# Substitutions at a nanobody interface with a Rap1a domain protein

Target, a Rap1a immunity protein domain-containing protein from Alphaproteobacteria: MPVSPHLPRALLFGAALIATSALPGHAQPAPPENWPAIKCERYTKAYGEALSKLGRKGLSPDFLDAHQAFLASGCSIKGEVCPRSAEELNLANVMVVMGMNQGMASTFMPFACPKR

Starting nanobody (VHH): QVQLQESGGGLVAAGGSLRLSCAASGNISSLGLVGWYRQAPGKERELVASILSNGFADYADSVKGRFTISRDNAKNTVYLAMASLKPEDTAVYYCAATRRVAGYSSSKPEDLFEYWGQGTQVTVSS

Modelled complex:
């Protein structure tokens, strides 16, 4: 037989086993259905709370616009929100903390600055 | 190099209170973030509370309103005050710390932390 129906299924099953079991390696329970959307919703709420608590002083239009673009993309456009001021860096730190407490990896966060 | 040592664990009745301490043996003034993780038998390690060097603190939903994290930089110590304890809070509690927060990227939240304590057992009896 030129194609084995079991070889592709065995490979997918092996990958699915890594994804479906609560193995210590990636140390997370099975994500809920629609986890990317739920994660973005939680992040969006956290961002609103952080802005309310910290205020907008020192937050540049470029920073705020880039962050809004991240949110509008469903939290999928990453690495384009560059904190430069002390206030922007503090907000980024707060978002990392709040995101981690919601089970988000730091790679979910949009904060990165272009290289020179 | 920073070493972290937890204390204050023990056995407590449900509804009771306990305060954990995380003492640093090095220069804690450079630590940008300190967190408390817990791990129950057969479960994954989870972050329950964390605090930035400027005093901003946040909590997992499961402990919000019951746990309070605080930081005393002069004493190189972070505390976790736990109130209204439930049997579900039974776990080994770990203190973790890192010097840098934003500008660091990793695939797992716990990989952000550079220093880890040995853990202290908390057991909440029903």
């Amino acid at each position: 037989m030129p194609v084995s129906p079991h070889l592709p299924r065995a490979l997918l099953f092996g990958a699915a086993l890594i994804a479906t079991s609560a193995l210590p390696g990636h140390a997370q329970p099975a994500p809920p259905e629609n986890w990317p959307a739920i994660k973005c919703e939680r992040y969006t709420k956290a961002y609103g709370e952080a802005l309310s608590k910290l205020g907008r002083k020192g937050l540049s239009p470029d920073f705020l616009d880039a962050h809004q673009a991240f949110l509008a993309s469903g939290c999928s456009i990453k690495g384009e929100v560059c904190p430069r001021s002390a206030e922007e860096l503090n907000l980024a730190n707060v978002m990392v903390v709040m995101g981690m407490n919601q089970g988000m990896a730091s790679t979910f966060m949009p904060f990165a600055c272009p290289k020179r | 190099q920073v070493q972290l040592q937890e204390s204050g664990g023990g056995l407590v009745a449900a509804g009771g209170s306990l305060r954990l301490s995380c003492a640093a043996s090095g220069n804690i003034s450079s630590l940008g973030l300190v967190g408390w993780y817990r791990q129950a038998p057969g479960k994954e390690r989870e972050l329950v509370a964390s605090i930035l060097s400027n005093g901003f603190a946040d909590y997992a939903d499961s402990v919000k309103g019951r746990f309070t994290i605080s930081r005393d930089n002069a004493k190189n110590t972070v505390y976790l005050a736990m109130a209204s304890l439930k049997p579900e809070d039974t776990a080994v509690y770990y203190c973790a710390a890192t010097r840098r927060v934003a500008g660091y990227s990793s695939s797992k939240p716990e990989d952000l932390f550079e220093y880890w304590g040995q853990g202290t057992q908390v057991t909440v009896s029903s």

The site centers on a target helix that presents hydrophobic side chains, including Val94, Val96, Val97, Met98 and Met100, alongside polar Asn90, Asn93 and Asn101. All three complementarity-determining regions (CDRs) of the binder meet this helix, and CDR3 also reaches the following target loop at Ser106. Residues are numbered sequentially along each chain, without an antibody numbering scheme.

All structures and binding effects here are model predictions, so experiments might show something different. Each step modifies the running best, initially the starting nanobody, and is compared with it.

## 1. Leu33Phe

The predicted affinity conferred by Leu33Phe trails that of the running best by a wide margin. In CDR1, Leu33 rests against target Val97, whereas the phenylalanine variant has no reliably modelled binding mode. The aromatic ring may fit poorly in a space that suits leucine. Leu33 stays.

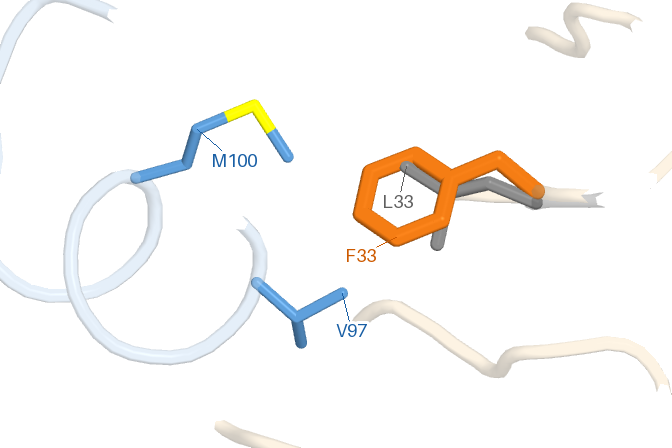
Leu33Phe laid onto the earlier pose, with the old side chain in gray, the new one in orange, and target Val97 and Met100 in blue. The close-ups each come from a single predicted structure, whose polar contacts are dashed; the text counts only contacts that most of the models share.

## 2. Phe56Lys

Phe56Lys appears to impair modelled binding severely. The CDR2 phenylalanine covers target Val94, Val97 and Met98, and with lysine the binder cannot be placed with confidence. A flexible, charged side chain is probably a poor replacement for a broad ring on this hydrophobic patch. The substitution is dropped.

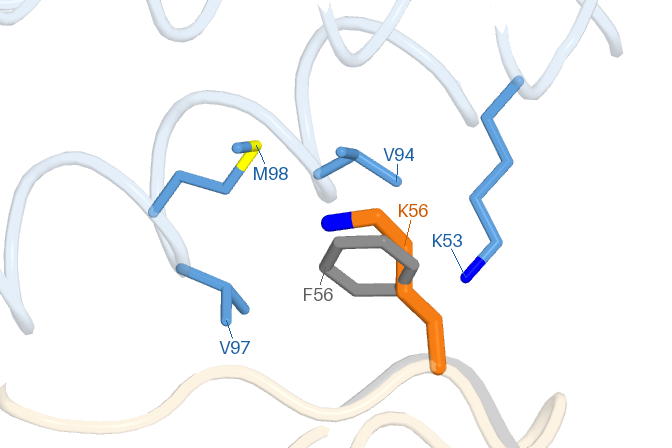
Phe56Lys overlaid on the earlier pose, with target Lys53, Val94, Val97 and Met98.

## 3. Leu52Pro

Computed binding strength for the Leu52Pro variant seems far lower than for the running best. Leu52, also in CDR2, lies against target Asn93, Val94 and Val97, but the variant's position on the target is uncertain. Proline has less reach and constrains the backbone, and either property could disrupt this packing. Leucine is retained.

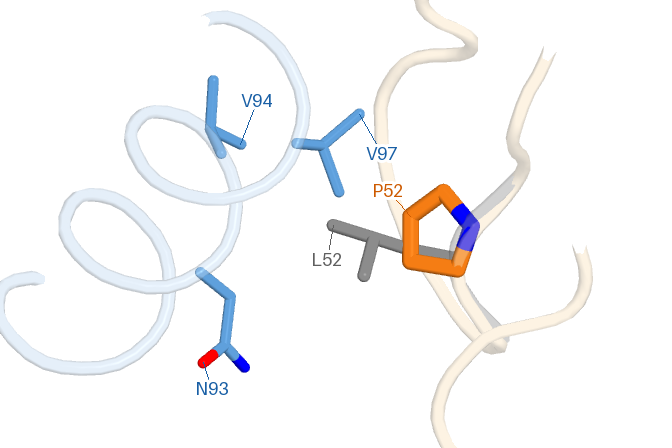
Leu52Pro superimposed on the earlier pose beside target Asn93, Val94 and Val97.

## 4. Ser106Ile

The prediction for Ser106Ile amounts to a large setback. Binder Ser106, in CDR3, hydrogen-bonds through its backbone to the target's own Ser106, and no dependable complex emerges with isoleucine. Because the original contact uses the main chain, the bulky, branched replacement may act by keeping the loops apart or changing the shape of CDR3. It is not kept.

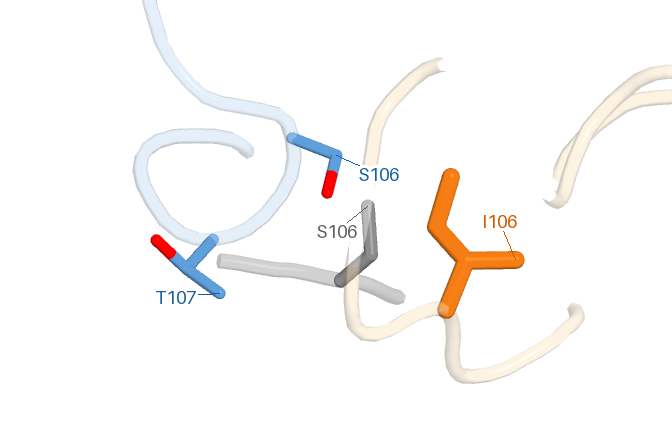
Binder Ser106Ile next to target Ser106 and Thr107.

## 5. Ala102Leu

The predicted affinity conferred by Ala102Leu exceeds that of the running best. In CDR3, Ala102 touches target Ala92 and Asn93, and its backbone hydrogen-bonds to the latter. Leucine keeps the Ala92 contact, gives up Asn93 and reaches target Phe111 as the binder shifts. A longer hydrophobic side chain plausibly fills the space between helix and loop better, though the shift may also contribute. Ala102Leu is carried forward.

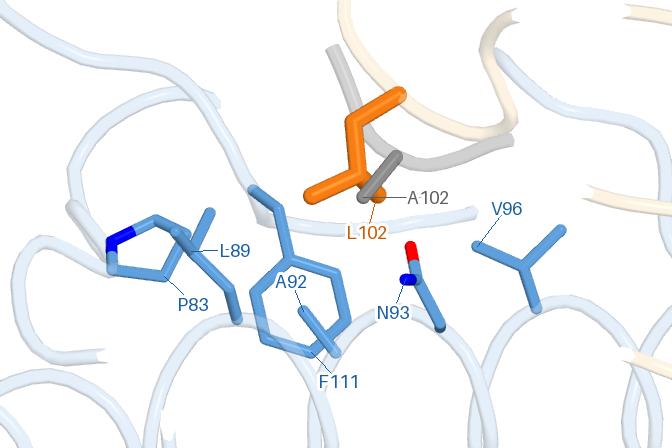
Ala102Leu among target Pro83, Leu89, Ala92, Asn93, Val96 and Phe111.

## 6. Leu33Ser

Leu33Ser is predicted to impair binding greatly. Leucine's contact with target Val97 gives way to a complex too uncertain to interpret. Since small, polar serine and large, aromatic phenylalanine both fare badly, this CDR1 position seems to need a hydrophobic side chain of about leucine's size and shape. The running best is unchanged.

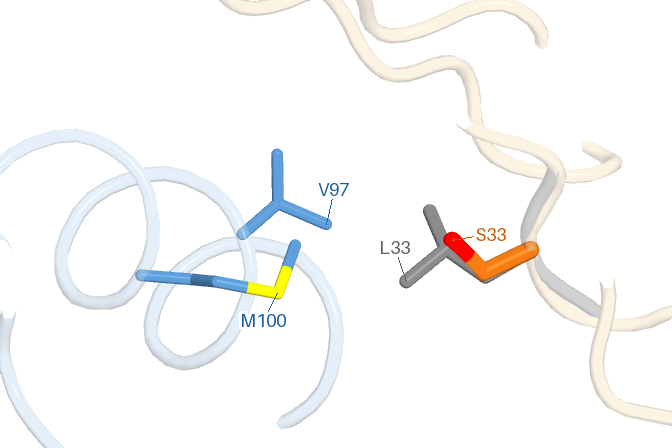
Leu33Ser placed on the earlier pose near target Val97 and Met100.

## 7. Leu52Gln

Modelled binding strength for the Leu52Gln variant is much lower than for the running best. Leucine packs against target Asn93, Val94 and Val97, while glutamine yields no trustworthy arrangement. Glutamine lacks proline's backbone constraint, so the loss of well-fitted hydrophobic packing is the simpler explanation for both results. Leu52 remains.

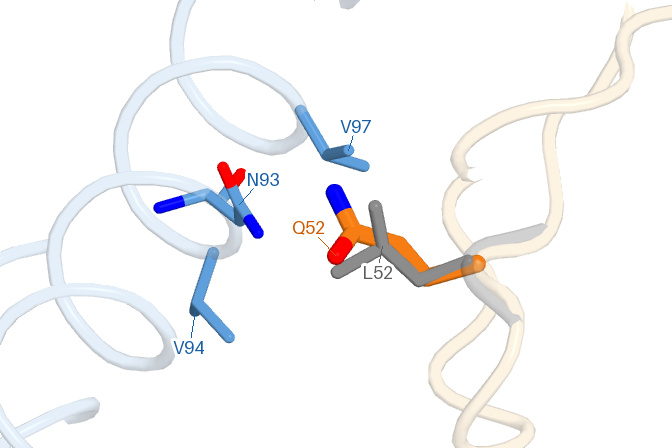
Leu52Gln laid onto the earlier pose, facing target Asn93, Val94 and Val97.

## 8. Ser105Arg

For Ser105Arg, the computed result is an improvement. Ser105 in CDR3 only grazes target Ser106 and Thr107. Arginine lies against Thr107 and hydrogen-bonds to the target backbone at Ser106, Thr107 and Met109, although binder Pro109 loses contact with target Met100. Its length and guanidinium group probably suit the exposed carbonyls of this loop. Ser105Arg joins Ala102Leu in the running best.

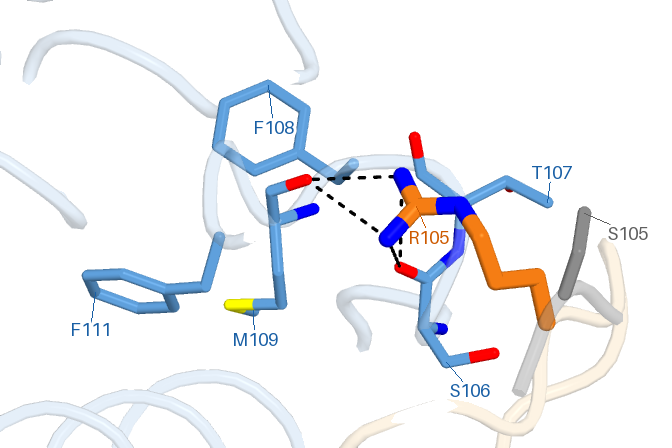
Ser105Arg with target Ser106, Thr107, Phe108, Met109 and Phe111.

## 9. Leu33Val and Pro109Tyr

The expected affinity with Leu33Val and Pro109Tyr falls far behind that of the running best. The shorter Val33 scarcely reaches target Val97. In CDR3, Pro109 sits against target Met104 and Ala105, whereas tyrosine meets target Val96, Met100, Ala105 and Ser106. Backbone hydrogen bonds also disappear, from binder Tyr104 to target Ser106 and from binder Ser106 to target Thr107.

Looser CDR1 packing, displacement of CDR3 by the larger ring, or both could be responsible. Neither substitution is kept.

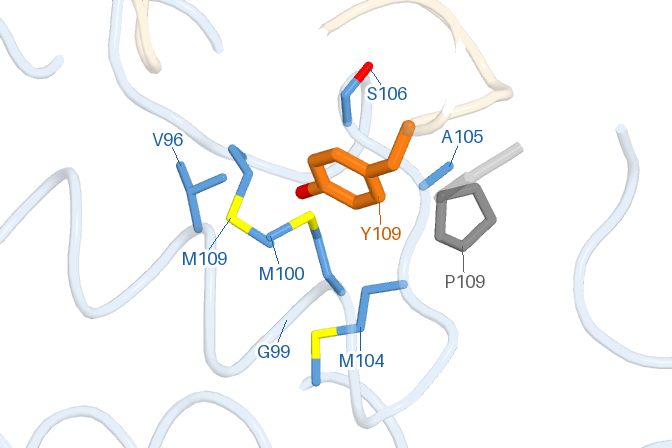
Pro109Tyr amid target Val96, Met100, Met104, Ala105 and Ser106.

## 10. Arg105Tyr

Arg105Tyr appears to weaken predicted binding. Tyrosine still rests on target Thr107 but lacks arginine's hydrogen bonds to the target backbone at Ser106, Thr107 and Met109. The main-chain bond between binder Ser106 and target Thr107 is lost too. A rigid ring seems less suited to this loop than a long, flexible, positively charged side chain. Arg105 stays.

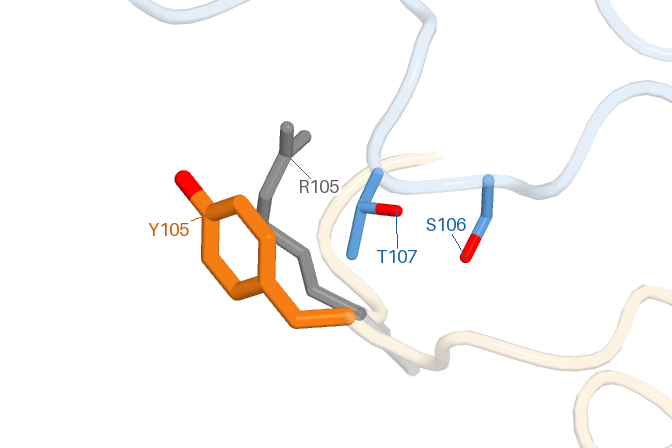
Arg105Tyr beside target Ser106 and Thr107, with the old binder laid onto the new pose.

## 11. Gly32Leu

Computed binding strength for the Gly32Leu variant seems about level with the running best. Gly32 in CDR1 has no consistent target contact, and leucine only brushes target Asn93. The binder shifts, and its Ser106 loses a backbone hydrogen bond to target Thr107. The added side chain probably lies too near the interface edge to bury much surface, and it is not adopted.

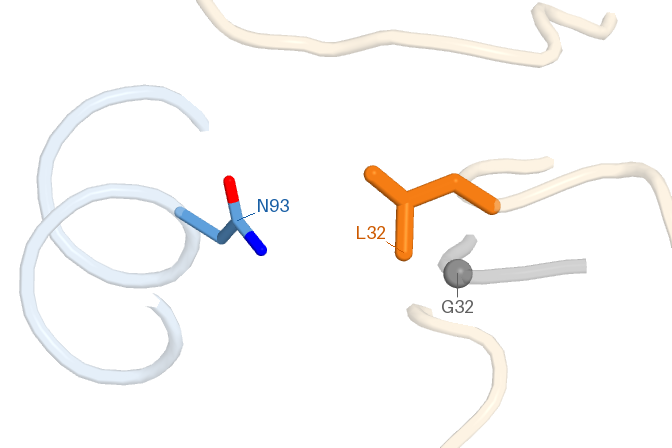
Gly32Leu near target Asn93.

## 12. Val101Ile

The modelled affinity conferred by Val101Ile roughly equals that of the running best. Either side chain at this CDR3 position contacts target Asn93 and Val96, while the variant loses a backbone hydrogen bond from binder Ser106 to target Thr107. The extra carbon seems to be accommodated without finding a new partner. Val101 is retained.

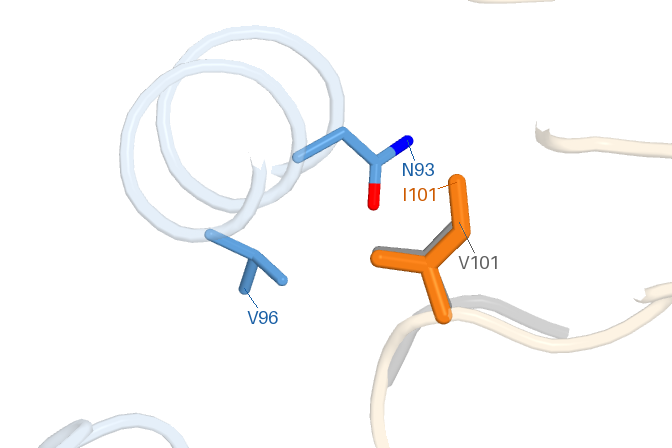
Val101Ile with target Asn93 and Val96.

## 13. Leu52Asp

Leu52Asp is expected to impair binding sharply. In place of leucine's packing against target Asn93, Val94 and Val97, there is no reliable bound structure. Burying a carboxylate against valines would be costly, and the result agrees with proline and glutamine in suggesting a need for leucine's hydrophobic bulk. The substitution is discarded.

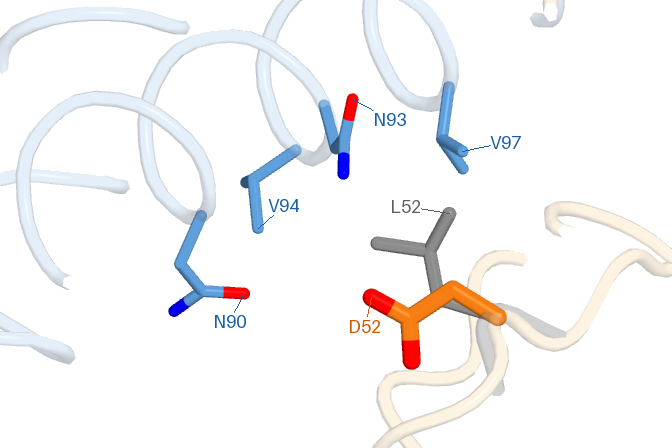
Leu52Asp overlaid on the earlier pose, with target Asn90, Asn93, Val94 and Val97.

## 14. Ser50Gln and Arg105Lys

Together, Ser50Gln and Arg105Lys are predicted to be an essentially neutral change. In CDR2, Ser50 makes only glancing contact with target Val97 and Asn101, whereas glutamine packs against Val97 and hydrogen-bonds to its backbone. Lys105 keeps arginine's packing on target Thr107 but not its hydrogen bonds to the loop.

As the binder shifts, its Asp58 reaches target Val97, its Tyr59 backbone bonds to target Asn101, and target Met100 gains binder Pro109 while losing framework Leu47. Gains and losses may cancel, or each substitution may matter little alone. Neither is carried forward.

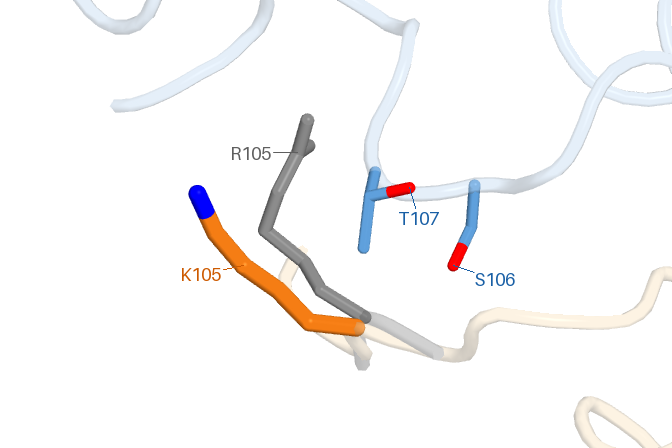
Arg105Lys near target Ser106 and Thr107, with the old binder superimposed on the new pose.

## 15. Tyr104Lys and Ser106Gly

The predicted affinity conferred by Tyr104Lys and Ser106Gly far exceeds that of the running best. In CDR3, Tyr104 offers only a backbone hydrogen bond to target Ser106. Lysine instead lies along target Thr107 and hydrogen-bonds to the target backbone at Met109 and Phe111. Binder Ser106 bonds through its backbone to target Ser106 and Thr107, and glycine retains a bond to Thr107 alone.

Neighboring contacts reorganize. The backbones of binder Gly103 and Arg105 now bond to target Ser106, and that of binder Tyr59 to target Asn101, while Arg105 releases target Thr107 and Met109. Lysine's amino group suits backbone carbonyls, and glycine may let CDR3 settle more closely, but their contributions cannot be separated. Both enter the running best.

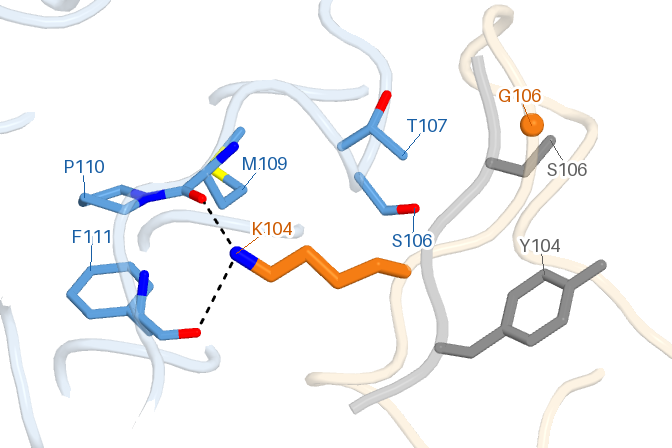
Binder Tyr104Lys and Ser106Gly with target Ser106, Thr107, Met109, Pro110 and Phe111.

## 16. Gly103Glu and Pro109Ser

Gly103Glu with Pro109Ser appears to impair computed binding severely. Binder Gly103 bonds through its backbone to target Ser106, but glutamate finds no stable partner. Binder Pro109 spans target Met100, Gly103, Met104 and Ala105, of which serine keeps only Met100.

The binder moves, separating its Leu33 from target Val97 and its Lys104 from target Thr107. Its Leu102 trades target Ala92 for Val96 and Phe111, and its Arg105 regains a bond to the backbone of target Met109. Glycine and proline may both help shape CDR3, though the loss cannot be assigned to either substitution. The pair is dropped.

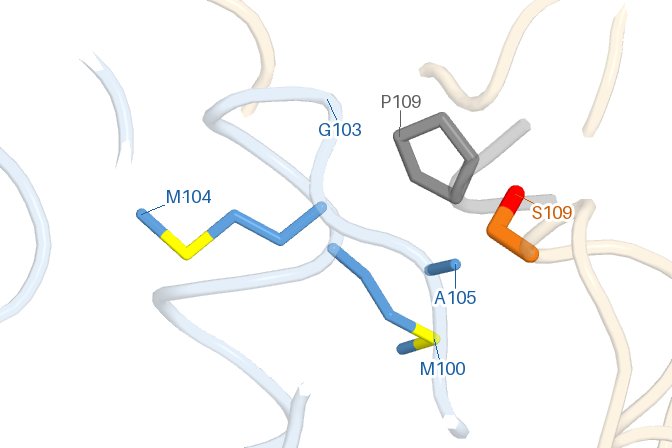
Pro109Ser beside target Met100, Gly103, Met104 and Ala105.

## 17. Leu102Phe

Predicted binding strength for the Leu102Phe variant is far lower than for the running best. Leu102 at this stage rests on target Ala92, and phenylalanine additionally reaches target Pro83, Leu89 and Phe111. However, hydrogen bonds are lost from binder Tyr59 to target Asn101, binder Gly103 to target Ser106, and binder Lys104 to target Phe111. The ring may overfill a space that leucine suits, gaining local packing at the expense of the wider interface. Leucine stays.

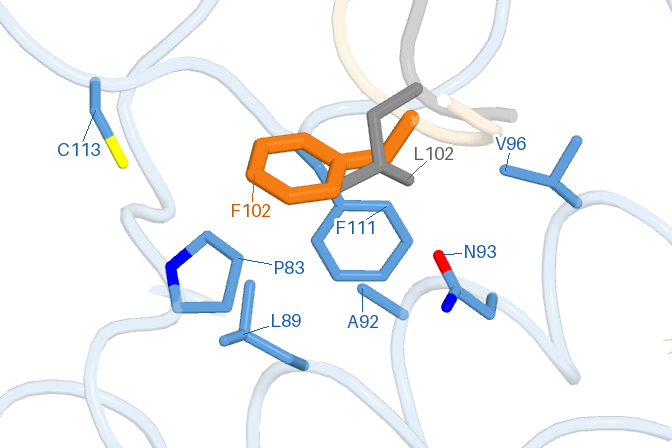
Leu102Phe among target Pro83, Leu89, Ala92, Val96 and Phe111.

## 18. Asp58Glu

For Asp58Glu, the modelled result is about neutral. Asp58 in CDR2 touches target Asn101, while the longer glutamate also hydrogen-bonds to it and reaches target Val97 and Met98. The contacts do not explain why these additions bring no clear benefit. Asp58 is retained.

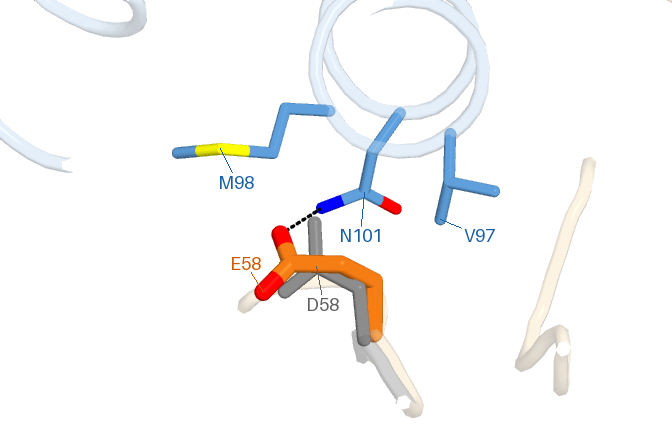
Asp58Glu with target Val97, Met98 and Asn101.

## The best design

The overall best carries Ala102Leu, Tyr104Lys, Ser105Arg and Ser106Gly, all in CDR3. Its predicted binding is far better than that of the starting nanobody, and its interface is modelled with confidence.

Final sequence: QVQLQESGGGLVAAGGSLRLSCAASGNISSLGLVGWYRQAPGKERELVASILSNGFADYADSVKGRFTISRDNAKNTVYLAMASLKPEDTAVYYCAATRRVLGKRGSKPEDLFEYWGQGTQVTVSS

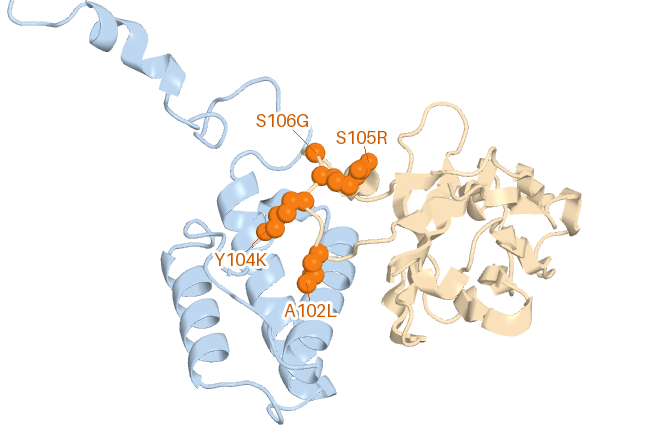
The whole final complex, with the target in pale blue, the binder in pale orange and side chains that differ from the start as orange spheres.

## What this target wants from a binder

Against the target helix, the predictions favor closely fitted hydrophobic side chains: leucine at binder positions 33 and 52 and phenylalanine at 56, gathered around target Val97. Binder Leu47 and Phe113 cover target Met100, and binder Asn54 and Tyr59 hydrogen-bond to target Asn90 and Asn101 respectively, although these positions are untested. Binder position 101 accepts valine or isoleucine, while 102 does better with leucine than with alanine or phenylalanine.

Against the target loop from Ser106 to Phe111, the predictions favor hydrogen bonding that involves the main chain. The preferred CDR3 combines long, positively charged side chains at 104 and 105 with glycine at 106, and retains its Gly103 and Pro109. The evidence for binder Gly103, Lys104, Gly106 and Pro109 comes only from paired substitutions.

The predictions argue against polar or charged replacements at binder positions 33, 52 and 56, proline at 52, aromatic rings at 33, 102 and 105, and a bulky branched residue at 106. Larger side chains at 32 and 58 offer no evident gain. Added contact appears most useful when it preserves both the packing on the helix and the close approach of CDR3 to the target loop.